Designing a nanobody against a YtkA-like domain-containing protein

The target is a YtkA-like domain-containing protein, possibly just one domain of it, with this sequence: MSDRTLMLTLAVATSLVGCSAEEARPMPEPQAVTSQAGGFHVQWQPSVAPLPLNESFDATLWLKTSADGTPIEGARLSIDCRMPAHRHGMLQEVEVTDEGQGRYRVLGLLCHMVGHWVLHVDLTRGAVTERAQFDLIVE

The starting binder is a nanobody of 117 residues: EVQLVESGGGLVQPGGSLRLSCAASGGDFGIKAMGWFRQAPGKEREFVAAIITIIGRTAYADSVKGRFTISADNSKNTAYLQMNSLKPEDTAVYYCAKFSEYEDPDWGQGTLVTVSS

This is the structural model for those sequences.
Amino acid sequence: MSDRTLMLTLAVATSLVGCSAEEARPMPEPQAVTSQAGGFHVQWQPSVAPLPLNESFDATLWLKTSADGTPIEGARLSIDCRMPAHRHGMLQEVEVTDEGQGRYRVLGLLCHMVGHWVLHVDLTRGAVTERAQFDLIVE
Amino acid sequence: EVQLVESGGGLVQPGGSLRLSCAASGGDFGIKAMGWFRQAPGKEREFVAAIITIIGRTAYADSVKGRFTISADNSKNTAYLQMNSLKPEDTAVYYCAKFSEYEDPDWGQGTLVTVSS
Repeated sequence: MSDRTLMLTLAVATSLVGCSAEEARPMPEPQAVTSQAGGFHVQWQPSVAPLPLNESFDATLWLKTSADGTPIEGARLSIDCRMPAHRHGMLQEVEVTDEGQGRYRVLGLLCHMVGHWVLHVDLTRGAVTERAQFDLIVE
Repeated sequence: EVQLVESGGGLVQPGGSLRLSCAASGGDFGIKAMGWFRQAPGKEREFVAAIITIIGRTAYADSVKGRFTISADNSKNTAYLQMNSLKPEDTAVYYCAKFSEYEDPDWGQGTLVTVSS
């Protein structure tokens, strides 16, 4: 008498738990420039678009050497936003955090008037300061 | 070095229209922003409109929103200000400005706009 072995197959139901993206804020498209003397390349991305009038916002910068594209870490940065036509800048200081791999977080940008602004990104290496700048519009 | 040539000012009745032009020559042809400002007698120069010419981003003073339109023709290095529904309060000398990388703006000589019946 041949015994029939009933093989019970335990079906393990694998439930896929979807993880939704935590941050749903729209990200504006980054802009990039080469510094005025050509020494570094900077990409800038504000946290919101359009830029808010008289409301604090943040931004991310990516710095790299123009010669070979090496990320610039540990940079001494000065960040300011100015209105050239009115000869005044922001009414508050920004905070800059080095996030590694040439990425920098800039907190507390503030443009208090409608119009044209210029973002100054000043990189100091030794005794030399070199500027990159972006034209901005605040609506 | 940079020269700004403004045109299109004149006398117009309330509710009329004018189109100002500002042609830029010389200087840097990289990314640039251009704008219009105005100054009425006895008043400080005030912002009217600005454009970042490469991306077409614009801003307007509240007093002109919906009536004035700034535009640019990058192939001609020229900015325009279309002024509709003109009011006596728009009477001023209108100045074109060109914004460069490091320097103070370059200013035109101005063109007079008079809105009067």

Residues are numbered sequentially along each chain, not by an antibody scheme. Every verdict on binding comes from a prediction of the interface, so structures and outcomes alike are computed, not measured.

The site on the target combines a short helix, carrying Pro84 and Ala85, with strands that include His116 and the stretch from Gln133 to Val138. In the starting model, the binder's CDR2 loop gathers Ile52, Arg57 and Ala59 around target Ile137. In CDR3, Phe99 lies against target Pro84, Ala85 and His116, while its neighbours Ser100 and Glu101 make backbone hydrogen bonds to target Gln133. The framework takes part too, with Phe37 and Trp107 on target Ala85, and Phe47 on target Val114 and Gly115.

Each variant is built from and compared with the working design, the best one so far. Substitutions always refer to the binder.

Q: What does K32G/I55Q do to the starting nanobody?

A: Predicted affinity increases, and this becomes the working design. In CDR2, Ile55 only grazes target Gln31, whereas glutamine has an amide group and hydrogen-bonds to it. Position 32 in CDR1 has marginal contact with target Asp135 as either lysine or glycine. The new polar pairing is a plausible source of the gain, though neither substitution is tested alone.

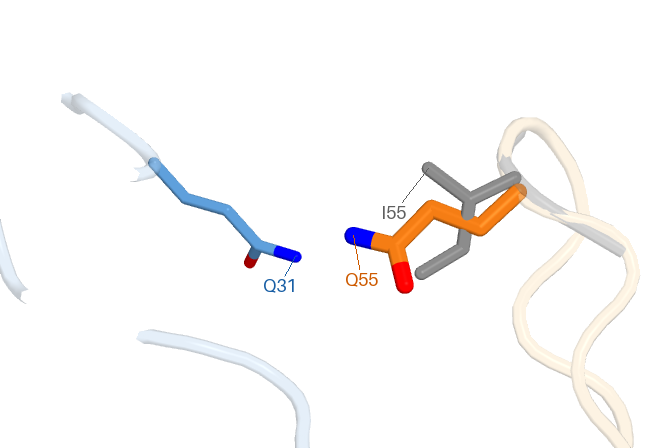
I55Q beside target Gln31, with the old side chain in gray, the new one in orange and the target in blue. These views use one predicted model apiece and draw its polar contacts as dashes; the discussion ignores those that don't recur across predictions.

Q: How does T58A/D104Y fare?

A: It increases predicted affinity, so both substitutions are kept. Binder position 58 stays at the fringe of target Ile137 and Glu139. Binder Asp104, which began in a salt bridge with target Arg87, has no stable partner by this stage, and the tyrosine replacing it just brushes target Pro84. Binder Glu101 also loses its backbone hydrogen bond to target Gln133. These contacts do not explain the gain.

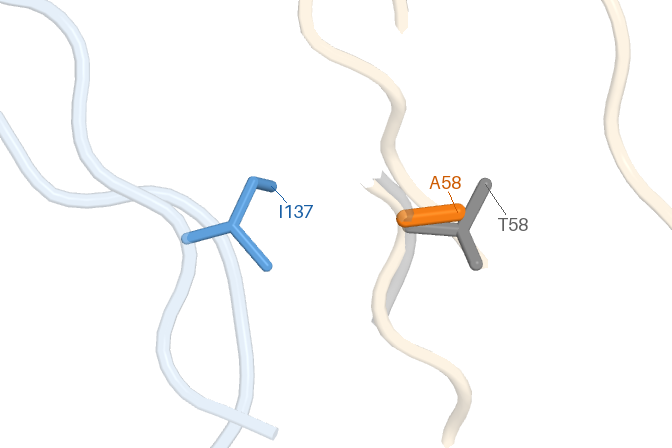
T58A next to target Ile137.

Q: What happens with I52M/A59W?

A: Predicted affinity decreases sharply, and the variant is dropped. Binder Ile52 rests on target Asp135, Leu136 and Ile137, and binder Ala59 on target Ile137 and Glu139. After the change, the nanobody cannot be placed on the target with confidence. Tryptophan may be too large for a spot that holds a methyl group, but the flexible methionine could also be responsible.

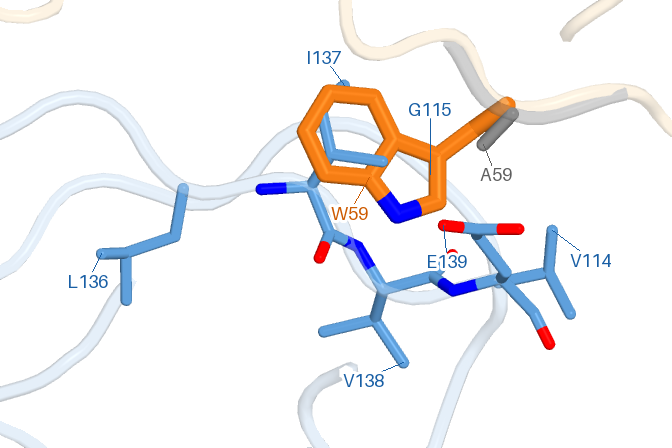
A59W, laid onto the earlier design's pose, near target Val114, Ile137 and Glu139.

Q: What about A50F on its own?

A: There is a large decrease in predicted affinity. Ala50 in CDR2 makes only faint contact with target His116 and Ile137, which might suggest room to grow. Yet with phenylalanine there, no reliable binding arrangement emerges. The likely reading is that the gap is too small for a ring, so the alanine stays.

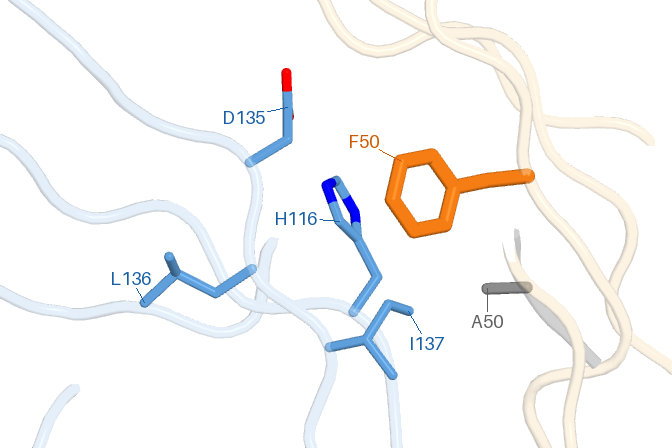
A50F with target His116, Asp135, Leu136 and Ile137.

Q: Where does A58R/A59Y lead?

A: To a steep decrease in predicted affinity, and neither substitution is kept. Both binder alanines face target Ile137 and Glu139, position 58 loosely and 59 closely. The variant's placement is too uncertain to read new contacts from. Crowding by another aromatic ring at 59 would fit, although the long, charged arginine cannot be cleared of blame.

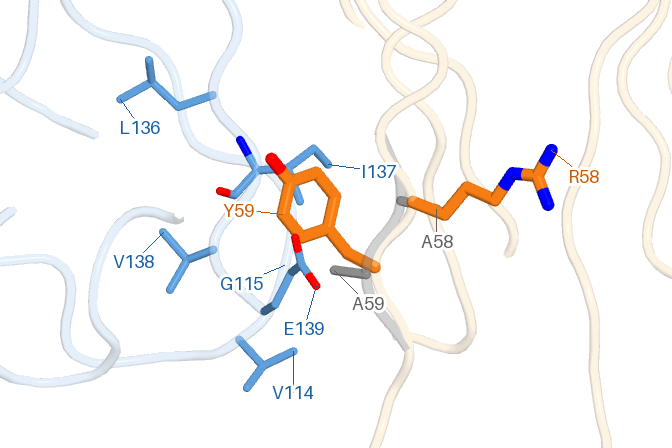
A58R/A59Y, laid onto the earlier design's pose, near target Val114, Ile137 and Glu139.

Q: What is the effect of A50Y/F99Q?

A: Predicted affinity decreases greatly, leaving the working design as it is. A ring again replaces the binder's small Ala50, while a polar amide replaces Phe99, whose ring covers target Pro84, Ala85 and His116. No convincing complex results. Too much bulk at one position, lost hydrophobic contact at the other, or both could account for it.

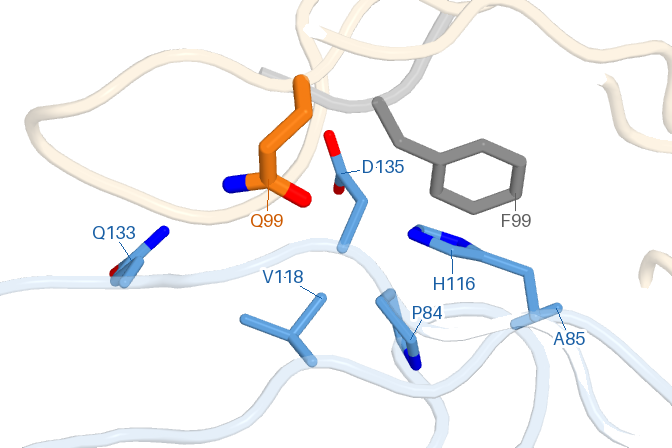
F99Q among target residues including Pro84, Ala85 and His116.

Q: And A33Q/A59D?

A: This pair decreases predicted affinity by a wide margin and is discarded. In the working design, Ala33 of CDR1 sits against target His116, and Ala59 of CDR2 against target Ile137 and Glu139. The variant has no dependable pose. Aspartate would bring a negative charge close to the target's glutamate, and glutamine may need more room than position 33 offers, but the two effects cannot be separated.

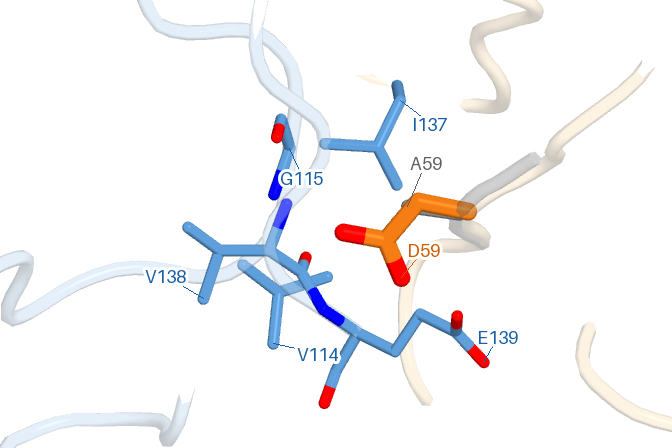
A59D, laid onto the earlier design's pose, near target Val114, Ile137 and Glu139.

Q: What comes of I51M/R57Y?

A: Predicted affinity is essentially unchanged, and the working design stands. Binder position 51 skims target Ile137 before and after, and tyrosine at 57 leans on that isoleucine as the arginine does. Binder Ala59 loses its own close contact with it. An aromatic ring can apparently stand in for the hydrocarbon stem of arginine here.

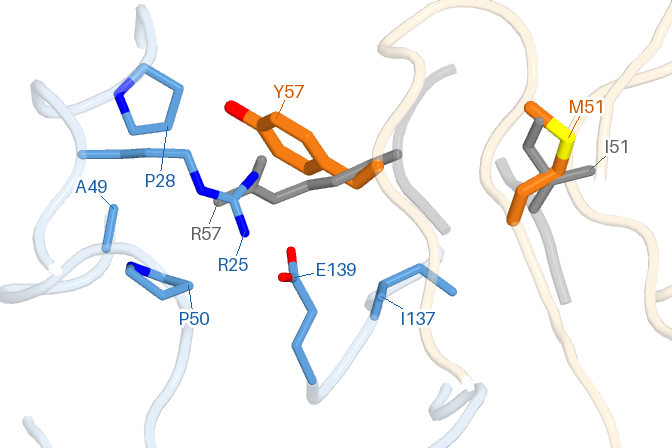
I51M/R57Y with target residues including Pro50, Ile137 and Glu139.

Q: What does the single substitution F99S do?

A: Predicted affinity decreases sharply, so phenylalanine stays. Its ring spans target Pro84, Ala85 and His116, while serine hardly reaches the histidine. Binder Pro105 and Trp107 also lose their hold on target Pro84 and Ala85, respectively.

Polar contacts shift as well. Binder Glu101 moves its backbone hydrogen bond from target Gln36 to Gln133, binder Lys65 bonds to the backbone of target Glu139, and binder Glu103 forms a salt bridge with target Arg87. These seem a poor exchange for the hydrophobic cluster around the helix.

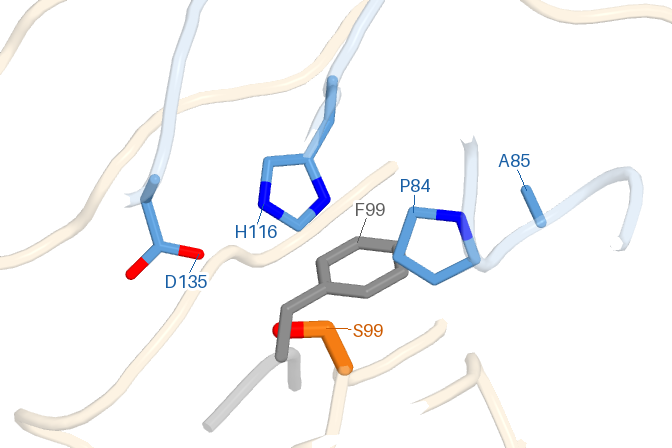
F99S facing target Pro84, Ala85, His116 and Asp135.

Q: How does F99Y/E101L compare with the working design?

A: Predicted affinity decreases, and the pair is set aside. Tyrosine at 99 preserves the contacts with target Pro84, Ala85 and His116. Binder Glu101 lies against target Gln36 and makes a backbone hydrogen bond to it, whereas leucine only brushes target Gln36 and Gln133. That loss may explain the result, though a cost from tyrosine's added hydroxyl is also possible.

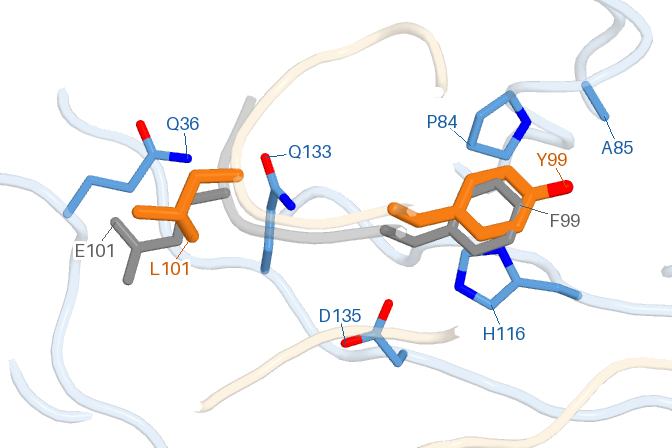
F99Y/E101L with target Gln36, Pro84, Ala85, His116 and Gln133.

Q: What happens with I51P/I52V?

A: A large decrease in predicted affinity rules this variant out. Binder Ile51 has little contact with the target, but Ile52 lies across the target strand from Asp135 to Ile137. With both changed, the model finds no trustworthy placement. Proline lacks a backbone NH and may distort the base of CDR2, while the shorter valine may cover the strand less well.

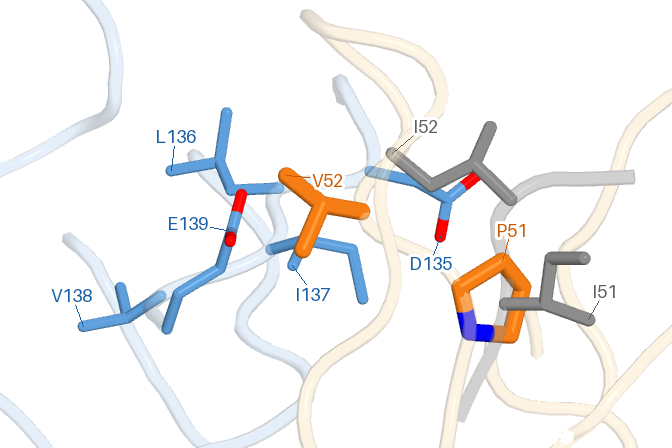
I51P/I52V, laid onto the earlier design's pose, along target Asp135 to Glu139.

Q: What about E103D?

A: Predicted affinity holds about level, and the substitution is not adopted. Binder Glu103 has only a glancing contact with target Pro84, while the shorter aspartate forms a salt bridge with target Arg131. Charged groups give up favorable interactions with water when they pair, which may be why this bridge brings no clear benefit.

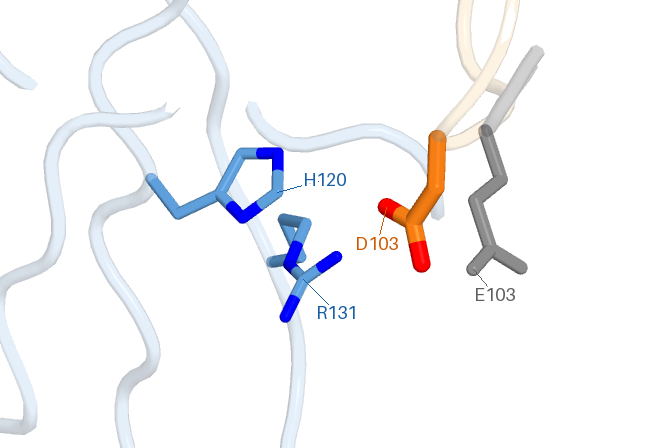
E103D near target His120 and Arg131.

Q: What does Y102G do?

A: Predicted affinity increases, making this the new working design. Binder Tyr102 touched target Gln36 in the starting model but by now has no persistent target contact, and glycine has none either. Binder Glu101 even loses its backbone hydrogen bond to target Gln36, so the contacts offer no explanation. Perhaps glycine's backbone freedom lets CDR3 settle more comfortably.

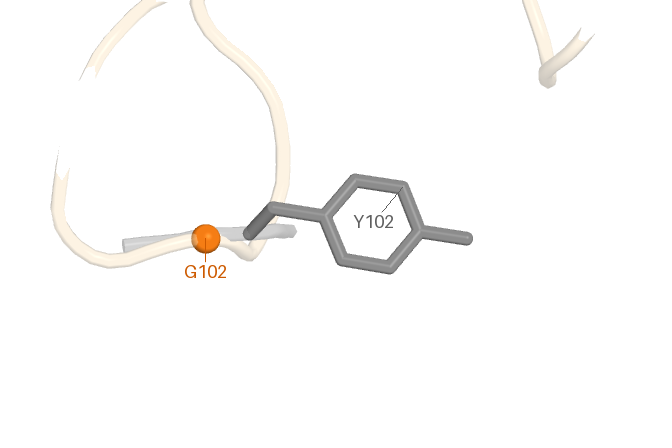
Y102G, with no target residue close enough to be drawn.

Q: How does A50L/P105I turn out?

A: Predicted affinity decreases steeply, and both substitutions are rejected. Binder Ala50 lies just within reach of target His116 and Ile137, and binder Pro105 nestles against target Pro84 and Ala85. As with the other enlargements at 50, the complex can no longer be modelled confidently. Crowding is again a reasonable guess, though losing the rigid proline beside the helix may contribute.

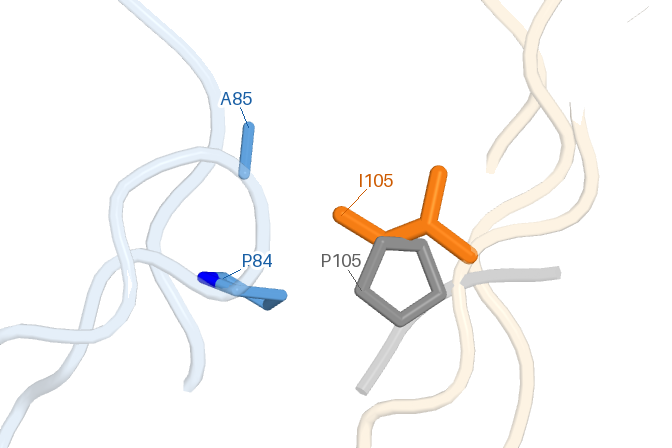
P105I beside target Pro84 and Ala85.

Q: What is the result of I31T/E103D?

A: There is no appreciable change in predicted affinity, so the working design remains. Threonine at 31 in CDR1 picks up a light contact with target Asp135, where isoleucine has no regular partner. Binder Asp103 again bridges to target Arg131, but binder Tyr104 loses the contact it now has with target Arg87. Small gains and losses may cancel.

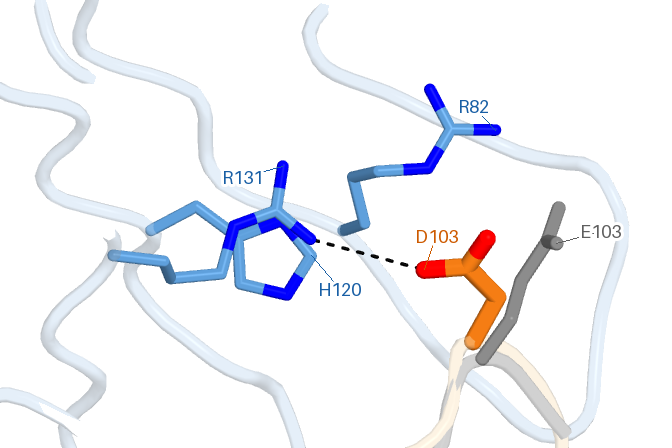
E103D with target Arg82, His120 and Arg131.

Q: And S100K/E101D?

A: It greatly decreases predicted affinity and is not carried forward. Binder Ser100 makes a backbone hydrogen bond to target Gln133, which dwindles to a slight touch with lysine. Binder Glu101 rests on target Gln36, while aspartate only grazes target Gln36 and Gln133. A side chain can disturb a backbone bond by shifting its loop, and either substitution might do that here.

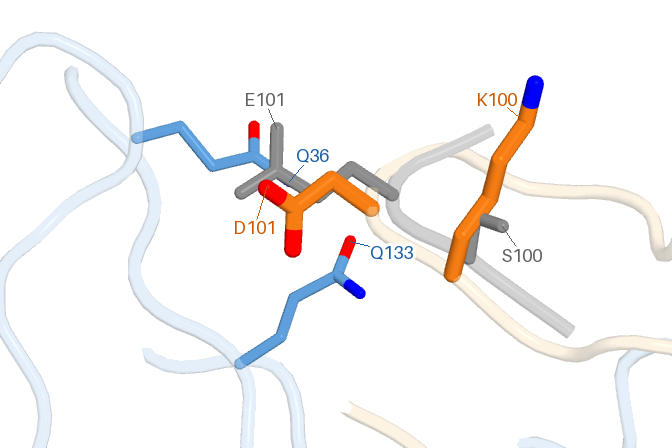
S100K/E101D near target Gln36 and Gln133.

Q: What does F99S do now that the binder carries Gly102?

A: Predicted affinity decreases, though less severely than before, and Phe99 is retained. Serine gives up the ring's contacts with the helix and scarcely meets target His116 and Asp135. Binder Ala59 loses close contact with target Glu139, and binder Ser100 its backbone bond to target Gln133.

This time, however, binder Tyr104 leaves target Arg87 to lie on target Pro84 and Ala85 and hydrogen-bond to His116. A second aromatic ring seems to take over part of the missing one's job, which may soften the loss.

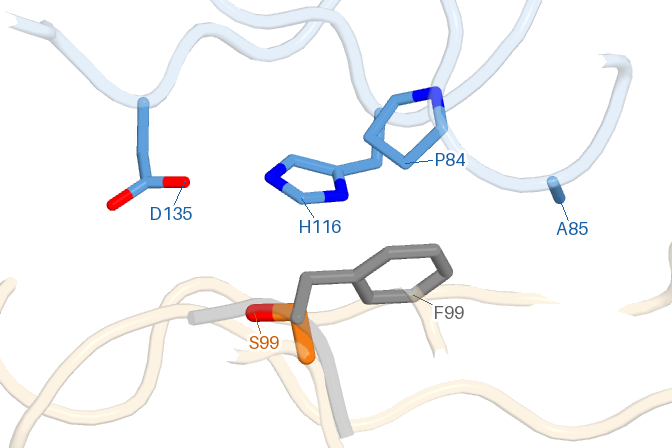
F99S with target Pro84, Ala85, His116 and Asp135.

Q: What comes of A58V/E103Y?

A: The result is a decrease in predicted affinity, and the variant is dropped. Valine at 58 remains, like alanine, on the edge of target Ile137 and Glu139. Tyrosine at 103 trades a faint contact with target Pro84 for a hydrogen bond to target Arg82, and binder Tyr104 gains one to target Arg87. The contacts look richer and do not account for the decline.

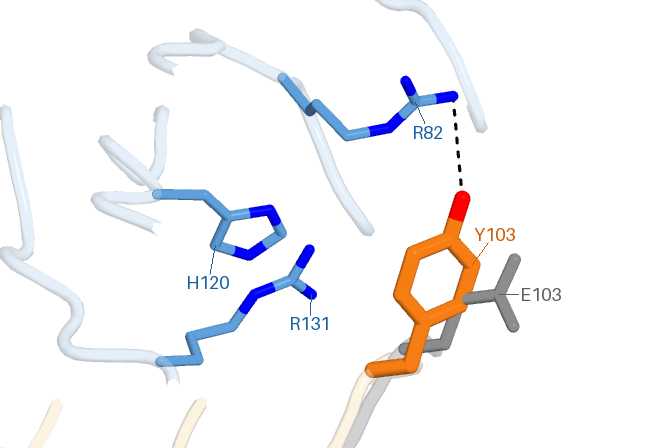
E103Y near target Arg82, His120 and Arg131.

The best design overall carries K32G/I55Q/T58A/Y102G/D104Y. It shows a large increase in predicted affinity over the start, with an interface modelled at moderate confidence. Its sequence is: EVQLVESGGGLVQPGGSLRLSCAASGGDFGIGAMGWFRQAPGKEREFVAAIITIQGRAAYADSVKGRFTISADNSKNTAYLQMNSLKPEDTAVYYCAKFSEGEYPDWGQGTLVTVSS

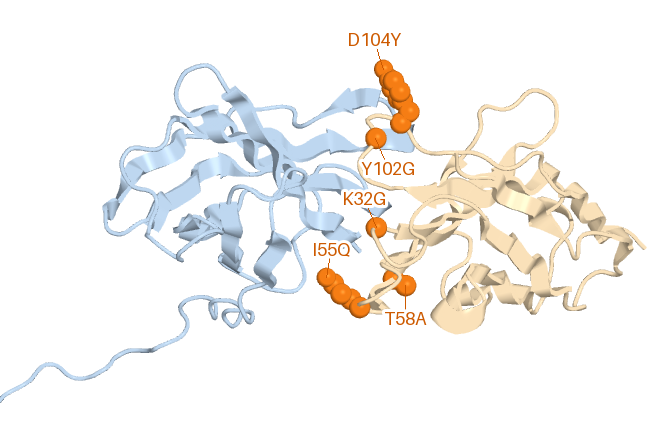
The whole final complex, with the target in pale blue, the binder in pale orange and the side chains that differ from the start as orange spheres.

The predictions favor a binder that covers two patches on this target. Around target Pro84, Ala85 and His116, they favor an aromatic ring at binder position 99, with phenylalanine the best supported, surrounded by the binder's Phe37, Pro105, Trp107 and Ala33. Along the target strand at Ile137, they favor keeping the binder's hydrophobic Ile52, small side chains at 50 and 59, and a long or aromatic one at 57, where arginine also forms a salt bridge with target Glu139. Binder Phe47 extends the contact to target Val114 and Gly115.

At the edges, the favored design pairs binder Gln55 with target Gln31, keeps the backbone hydrogen bond between binder Ser100 and target Gln133, and lays binder Glu101 and Tyr104 against target Gln36 and Arg87. Glycine is preferred to tyrosine at 102, despite having no stable contact of its own.

The changes to avoid, by these predictions, are added bulk at binder position 50 and loss of the ring at 99. Bulk or charge at 59 and replacements at 52, 100 and 101 also look risky, although that evidence comes only from paired substitutions. Extra polar bonds from position 103 bring no predicted gain in the variants tried, so preserving the close fit over both patches comes first.